# Mutating a minibinder against a Glomeraceae peptidase domain

A loop tyrosine, with a phenylalanine as its neighbour, is the most distinctive residue of the site studied here. The target was a Peptidase A2 domain-containing protein from Glomeraceae, possibly represented by a single domain, and the binder was a 94-residue miniprotein. Nothing was assayed: all structures and effects on binding were predicted by a model.

Target sequence: MLETNISYDPTSFDVLIKDIGAQDLHKVISDELNVGYLSDSNQEHDGDVDGIIYGRGFRLICTLTVKIRAKIKFVHFIVDTGSPSTYLSDDALSAFGLTISNPDYFINARINNKDTVVLMSPPGSHFSGINLLGSEFLKFAGATLVAEYHDNCFTLRF

Starting binder: GELRDLRAFRFENLEGDTGVVVIAKKDGVKYAAAFDKDGRLLLLIEADDDYEFDEDDFYRFLSQLRFPNPSESVFEQLDDASKELVAELAKAAQ

Here is the predicted structure of the unmutated complex.
């Protein structure tokens, strides 16, 4: 269905994320998580995931493997329970060898070895350079989120 | 360069909207383009030349399309080179 939802609509998101961009994913966040952003993995990972609570916005950030076709890569996600959908940035999709003209196109992927669909982060949006892990994925993957704000860490349990 | 490895398939969603998907290679890039029955571009994907497009993936997207919105063209947002490529793909689909 080609509805007018291909345009960015900030009212469909509970929290605007303006304090983290693609450069942060490549540099400081890769250092903090000790995993290079968009680096190759030789296998999908499927266990519990530890993450950090990062920055002045206290964003929940973790690394999960993402598989699209034959490529498996480590992707840093902001866990965003205010977003139903899961999004991959244009830079992340490009690393998987994809450029997509319509943001409503669903991409089949596996995240943490769970079948899912992802969307491209809308161009010009507040999160165009970052990846969001949405509540539909958390629900259908059976995840439990435990955030420990005083320790600046969290766990996704699967 | 010329379009290579050309293939096309027709689609129809649950509301009877019809169109065609064209897949081809040009200059080391694999393209997939979806057009409605009036030739309007619905989707353009550029991929690595070894990427495997699955027709079922297109069906899932196309089944969610509502019948066409002629004023909201994906085509008009493309740069000139991409517009020329799309025209070439559209002609190949006929």
């Amino acid at each position: 269905m080609l509805e007018t939802n291909i345009s960015y609509d900030p009212t469909s998101f509970d929290v605007l994320i303006k304090d983290i961009g693609a450069q942060d994913l490549h540099k400081v966040i890769s250092d903090e998580l000790n995993v290079g952003y968009l680096s190759d993995s030789n296998q999908e990972h499927d266990g519990d995931v530890d993450g950090i609570i990062y920055g002045r916005g206290f964003r929940l950030i973790c690394t999960l493997t993402v598989k699209i076709r034959a490529k498996i890569k480590f992707v840093h996600f902001i866990v965003d329970t205010g977003s139903p959908s899961t999004y991959l940035s244009d830079d992340a999709l490009s690393a998987f060898g994809l450029t997509i003209s319509n943001p409503d196109y669903f991409i089949n992927a596996r995240i943490n070895n769970k079948d899912t669909v992802v969307l491209m982060s809308p161009p010009g949006s507040h999160f165009s350079g970052i990846n969001l892990l949405g509540s539909e994925f958390l629900k259908f993957a059976g995840a439990t989120l435990v955030a420990e704000y005083h320790d600046n860490c969290f766990t996704l349990r699967f | 360069g010329e379009l290579r490895d050309l293939r096309a398939f027709r689609f129809e969603n649950l509301e009877g909207d019809t169109g065609v998907v064209v897949i081809a290679k040009k200059d080391g890039v694999k393209y997939a383009a979806a057009f409605d029955k009036d030739g309007r571009l619905l989707l353009l994907i550029e991929a690595d030349d070894d990427y495997e497009f699955d027709e079922d993936d297109f069906y899932r997207f196309l089944s969610q399309l509502r019948f066409p919105n002629p004023s909201e063209s994906v085509f008009e947002q493309l740069d000139d080179a991409s517009k020329e490529l799309v025209a070439e793909l559209a002609k190949a689909a006929q």

In the starting model, the binder's fourth strand paired with the target backbone at Thr99 and Ser101, while its first helix lay against target Arg69, Tyr105 and nearby residues. Each round introduced mutations into the working design, the best binder up to that point.

## Round 1: T18S and D54E

Binder Thr18, in the second strand, had no steady target contact, and loop residue Asp54 only grazed target Arg69. The pair probably left the binder holding the target more tightly, according to the model, and both were kept. Ser18 made no contact, whereas Glu54 rested against Arg69; binder Phe58 eased away from target Tyr105. The longer acid may have reached the arginine more easily, although neither mutation was tested alone.

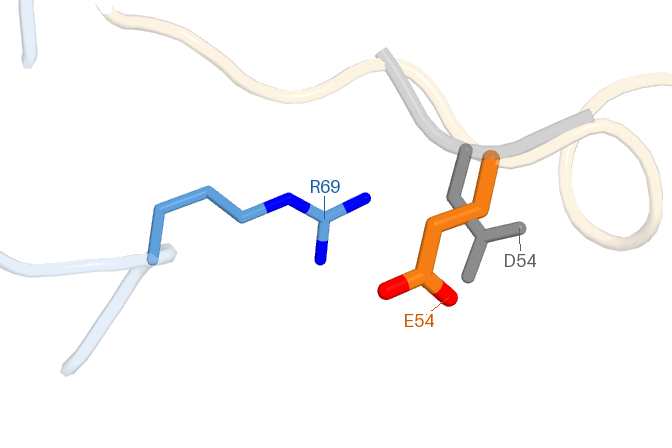
D54E beside target Arg69, with the old side chain gray, the new one orange and the target blue. Here and below, any dashes link polar atoms that lie close in one sampled model; the text counts only contacts that most of the models share.

## Round 2: F61Y

Binder Phe61, in the first helix, lay against target Asn102, Asp104 and Tyr105. F61Y left a stronger predicted binder and joined the working design. Tyr61 still leaned on Asp104 and Tyr105 and now hydrogen bonded to Asn102 and Asp104. Its hydroxyl evidently suited this loop, which offered polar partners beside an aromatic surface.

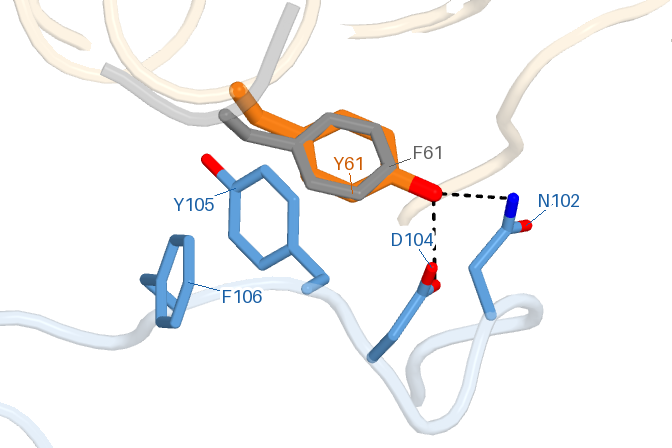
F61Y with target Asn102, Asp104, Tyr105 and Phe106.

## Round 3: E54F

Binder Glu54 by now only brushed target Arg69. The E54F variant was predicted to bind far less avidly than the working design and was discarded. It could not be placed reliably on the target. An acid near the arginine may have mattered even without close contact, or the ring may have been too bulky.

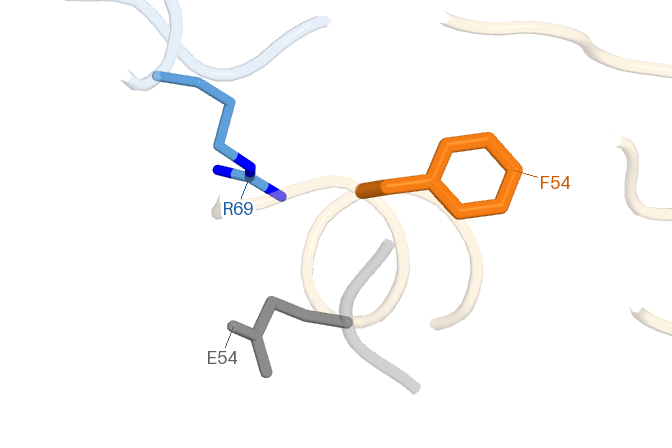
E54F near target Arg69, with the variant laid onto the earlier design's pose.

## Round 4: L43Q, I45T, D48Q and F58M

Binder Leu43 touched target Asn102 and Tyr105, Ile45 touched target Ile100 and Tyr105, and Phe58 grazed that same tyrosine. Binder Asp48 formed a salt bridge with target Lys71 and a backbone hydrogen bond with target Gly97. In the model, these mutations seemed highly unfavorable to binding and were dropped. No dependable pose emerged. Losing hydrophobic surface and a charge pair could explain this, but their shares could not be separated.

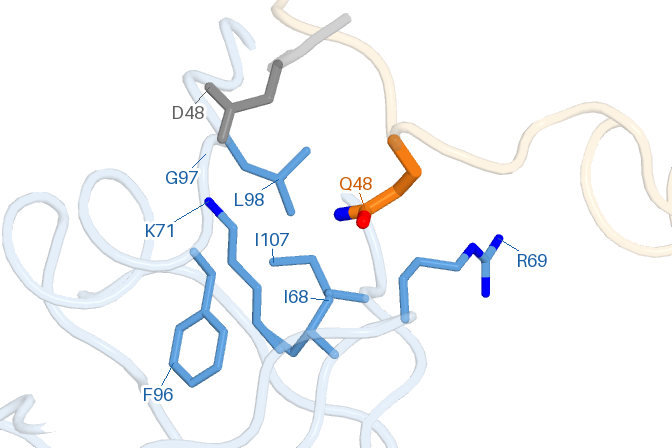
D48Q among target residues including Lys71, Gly97 and Leu98.

## Round 5: D5L, R60E, S63R and A87E

Of these binder residues, only Arg60 engaged the target steadily, hydrogen bonding to its Asn108. The prediction for the set: a better binder, so all four were carried forward.

Glu60 settled against target Phe106, while the other new residues made no lasting contact. Binder Asp56 gained a salt bridge with target Arg69, and binder Asp57 lost its bond to target Asn108. Binder Leu44 came to rest on target Ser101 and shifted a hydrogen bond from there to Asn102. Removing a positive charge may have helped the helix's acidic face approach Arg69, but no single mutation could be credited.

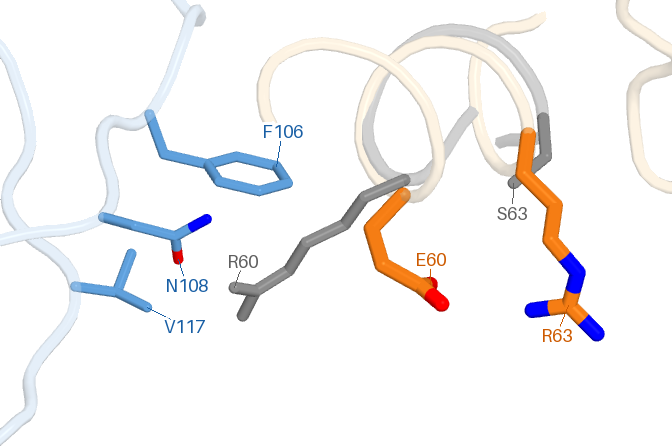
R60E and S63R with target Phe106, Asn108 and Val117.

## Round 6: N69D and A92L

Neither binder Asn69, in a loop, nor Ala92, in the second helix, touched the target consistently. Computed binding was essentially unaltered, and the pair was not adopted. The new residues also stayed out of the interface, though binder Tyr61 lost its hydrogen bond to target Asn102.

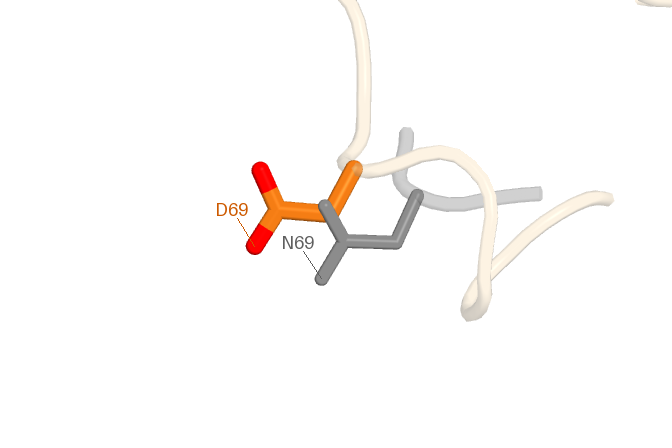
N69D, with no target residue close enough to draw.

## Round 7: L14R

Binder Leu14 occupied a loop without a regular partner on the target. By prediction, L14R probably left binding about as tight, and the leucine stayed. Arg14 found no partner either, so its charge presumably had little to act on.

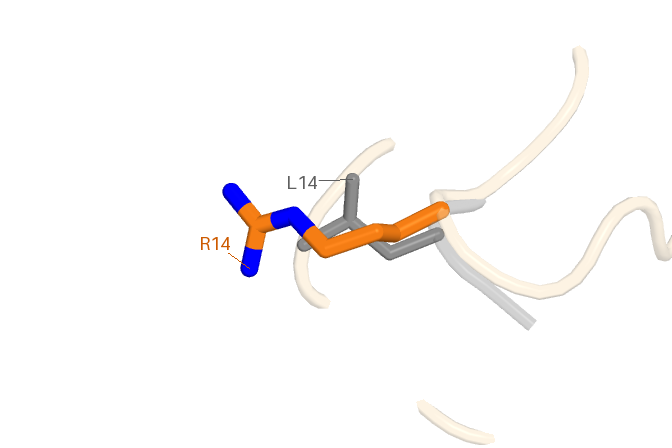
L14R, with no target residue within drawing range.

## Round 8: Y51M

Binder Tyr51, in the loop after the fourth strand, nestled against target Arg69 and Leu98. Y51M left a much weaker predicted binder and was rejected. Met51 touched the same residues, but binder Glu54 slipped off Arg69, and the Leu44 contacts gained in round 5 reverted. A flat ring can stack against an arginine while covering a leucine, and flexible methionine probably did this poorly.

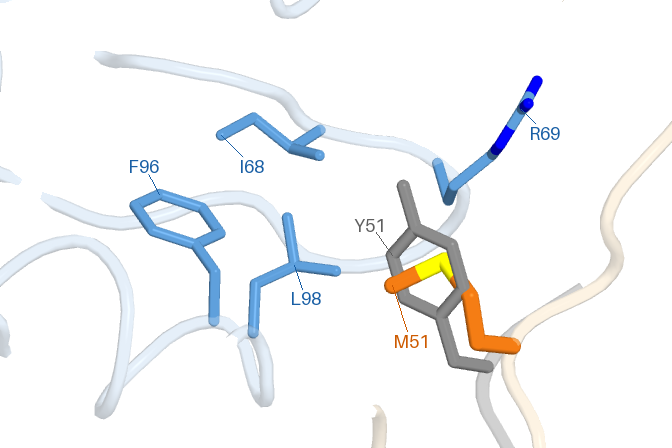
Y51M with target Ile68, Arg69, Phe96 and Leu98.

## Round 9: L44N, E52Q, Y61I and L78S

Binder Leu44 bonded to target Ser101 and Asn102, Glu52 shared a backbone hydrogen bond with target Arg69, and Leu78 skimmed Ser101. Binder Tyr61 engaged the target loop from Asn102 to Phe106. The variant was expected to bind far less avidly and was set aside. Its pose was uncertain, so the loss of Tyr61's ring and hydroxyl was only one plausible cause.

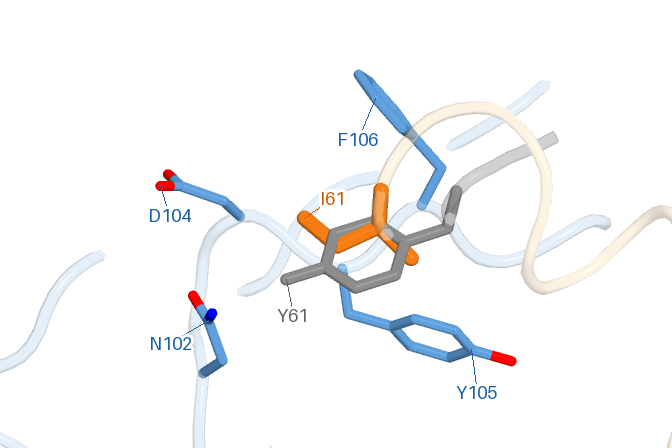
Y61I facing target Asn102, Asp104, Tyr105 and Phe106.

## Round 10: L43T, I45W, D48T and E60Y

Binder Leu43 and Ile45 met target Tyr105, Asp48 paired with target Lys71, and Glu60 lay on target Phe106. Placed in the working design, the mutations appeared strongly unfavorable to predicted binding and were not kept. The model found no convincing arrangement. Tryptophan may have crowded the strand, while the threonines removed nonpolar surface and a charge.

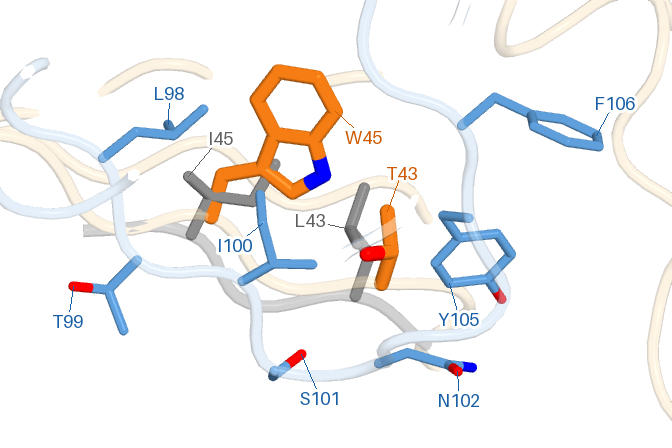
I45W and L43T beside target residues including Ile100, Asn102 and Tyr105.

## Round 11: R7K

Binder Arg7, in the first strand, made no persistent target contact. The forecast for R7K: no real change in binding, so arginine remained. Lys7 conserved the charge and was equally uninvolved. Binder Tyr61 again lost its bond to target Asn102, suggesting that this particular bond was dispensable.

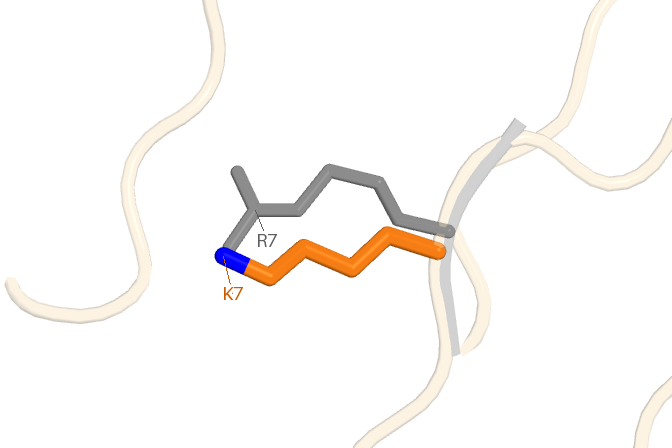
R7K, with no target residue near enough to show.

## Round 12: Y59L

Binder Tyr59 belonged to the first helix but had no steady hold on the target. Binding computed for Y59L was about the same, and the working design stood. Leu59 likewise made no contact, and the bond from binder Tyr61 to target Asn102 again vanished without evident cost.

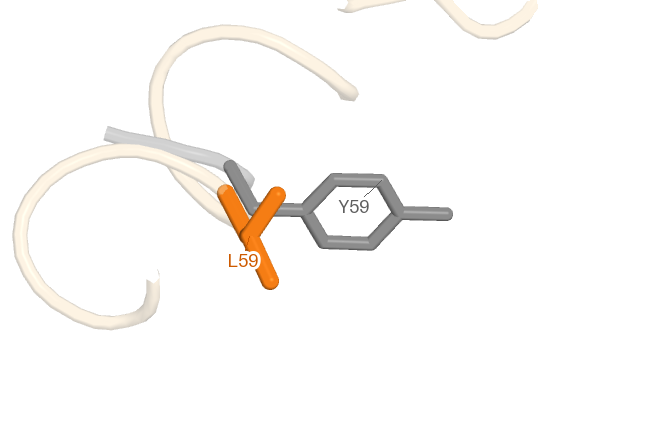
Y59L, with no target residue close enough to appear.

## Round 13: L43F and Y61I

Binder Leu43 and Tyr61 both touched target Asn102 and Tyr105, and Tyr61 also bonded to target Asp104. The modelled pair probably left the binder gripping far less tightly and was discarded. Phe43 retained only Tyr105; Ile61 touched target Tyr105 and Phe106 but made no hydrogen bonds. Binder Ile45 parted from target Ile100, and gains such as binder Gln64 against Phe106 did not compensate. Either the missing tyrosine or a crowded strand could have been responsible.

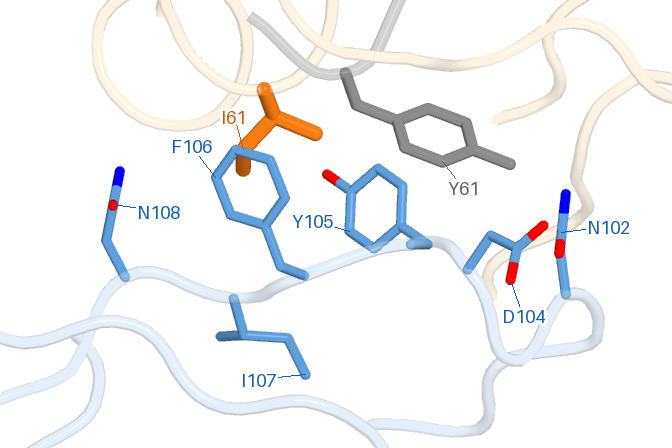
Y61I with target residues including Asn102, Asp104, Tyr105 and Phe106.

## Round 14: D50W and V74S

In the binder's loops, Asp50 just reached target Lys71 and Val74 sat against target Ser101. The mutations left a far weaker binder in the prediction and were dropped. Without a trustworthy pose, the cause remained open: added bulk or lost charge near the lysine, or less nonpolar cover for the serine.

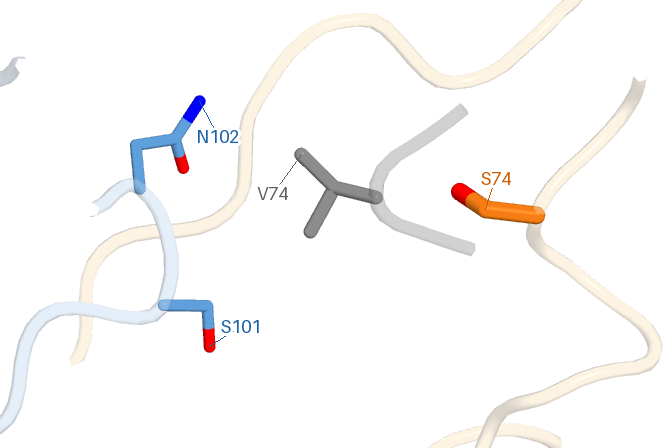
V74S near target Ser101 and Asn102, with the variant superimposed on the earlier design's pose.

## Round 15: L43F, E46R, V74A and L85Q

Binder Leu43 contacted target Asn102 and Tyr105, Glu46 paired backbones with target Thr99, and Val74 touched target Ser101; binder Leu85 had no partner. The variant was judged likely to bind much less avidly and was rejected. Arg46 preserved the backbone bond, but Phe43 lost Tyr105 and Ala74 merely grazed Asn102. As in round 13, phenylalanine kept only part of leucine's footprint, hinting at a poor fit, although it was never tested alone.

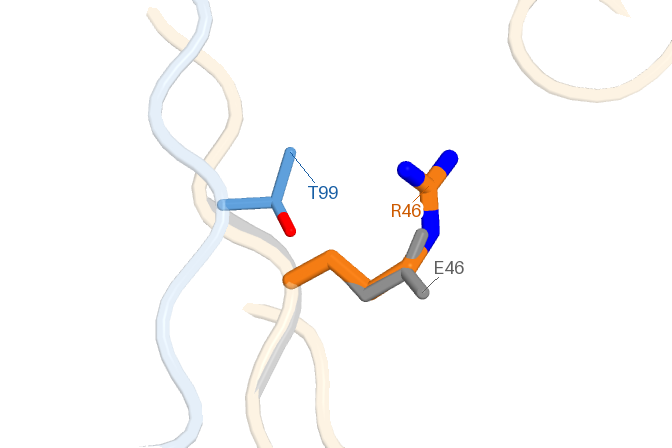
E46R beside target Thr99.

## Round 16: L43S and D48E

Binder Leu43 lay on target Asn102 and Tyr105, while Asp48 held target Lys71 and Gly97. Together the mutations seemed very unfavorable to modelled binding and were not retained. No reliable complex was obtained. Since glutamate conserved the charge, its extra length or the loss of leucine's hydrophobic bulk was the likelier cause.

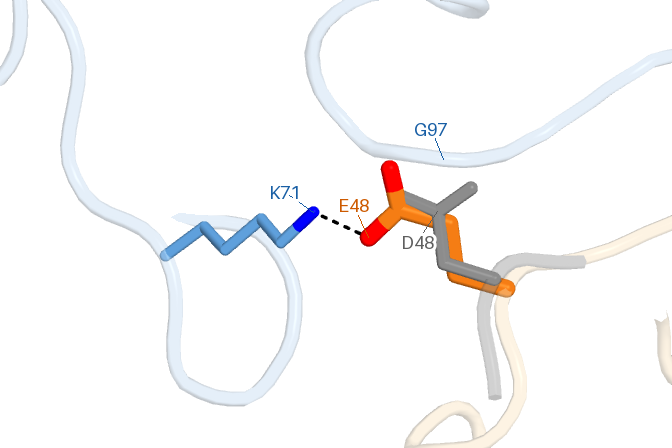
D48E with target Lys71 and Gly97.

## Round 17: E46N and D48L

Binder Glu46 and Asp48 bonded to the target backbone at Thr99 and Gly97, respectively, with Asp48 also bridging to target Lys71. The predicted result: a much worse binder, which was discarded. Its placement was unresolved. Leucine cannot form a salt bridge and asparagine tends to disfavor strands, so either might have loosened the pairing.

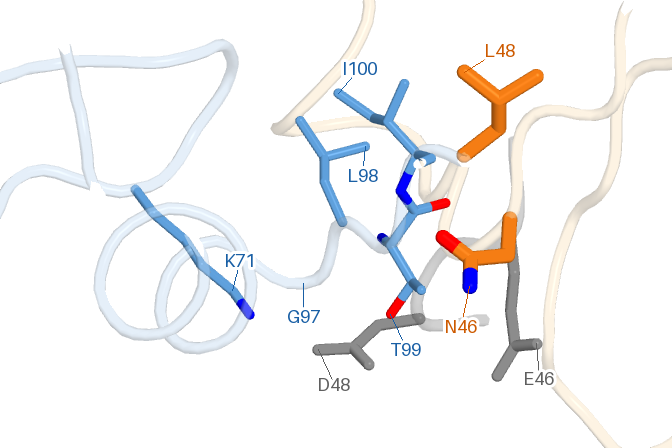
E46N and D48L laid onto the earlier design's pose, near target residues including Lys71, Gly97 and Thr99.

## Round 18: A47L

Binder Ala47, at the end of the fourth strand, lightly touched target Gly97 and Leu98. Much weaker binding was computed for A47L, and alanine stayed. The variant had no well-defined pose. Between two backbone-bonded neighbours, there was probably too little room for leucine.

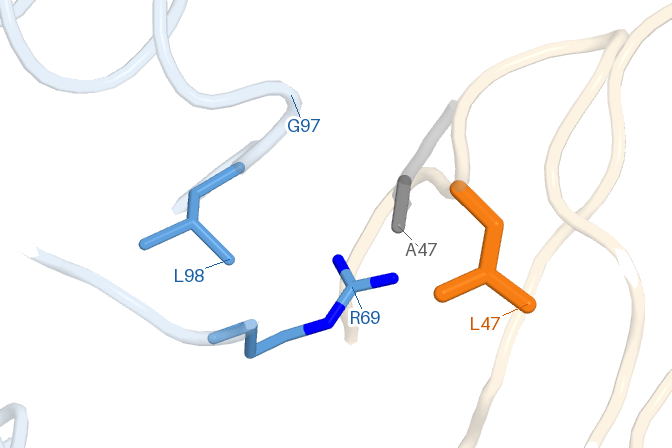
A47L with target Arg69, Gly97 and Leu98.

## The final design and what the target wants

The best design was that of round 5, carrying D5L, T18S, D54E, R60E, F61Y, S63R and A87E. It was predicted to bind far better than the starting binder, with a confidently modelled interface.

Final binder: GELRLLRAFRFENLEGDSGVVVIAKKDGVKYAAAFDKDGRLLLLIEADDDYEFEEDDFYEYLRQLRFPNPSESVFEQLDDASKELVEELAKAAQ

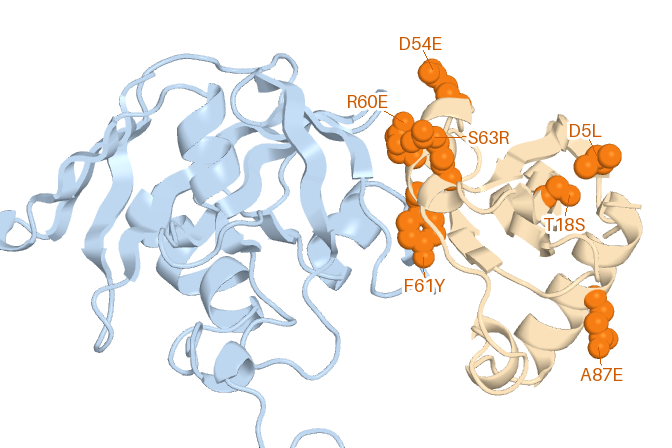
The final complex, with the target pale blue, the binder pale orange and side chains that differ from the start as orange spheres.

The predictions favor a binder that pairs its backbone with the target between Gly97 and Asn102. On that strand they favor medium aliphatic side chains, Leu43 and Ile45, against target Tyr105 and Ile100, followed by a small Ala47 and by Asp48 facing target Lys71. Of these positions, only 47 was mutated alone.

Single mutations supported two binder aromatics: Tyr51 against target Arg69 and Leu98, and Tyr61, which offers a ring to target Tyr105 and a hydrogen bond to target Asp104. The preferred model also surrounds target Arg69 with the binder acids Glu54, Asp56 and Asp57, and sets binder Glu60 and Val74 against target Phe106 and Ser101, respectively.

The predictions argue against bulk at binder position 47, phenylalanine at 54 and loss of the ring at 51, and less directly against polar or oversized residues at 43 and 45 or replacement of Asp48. Rounds that changed only residues outside the interface made little difference to predicted binding.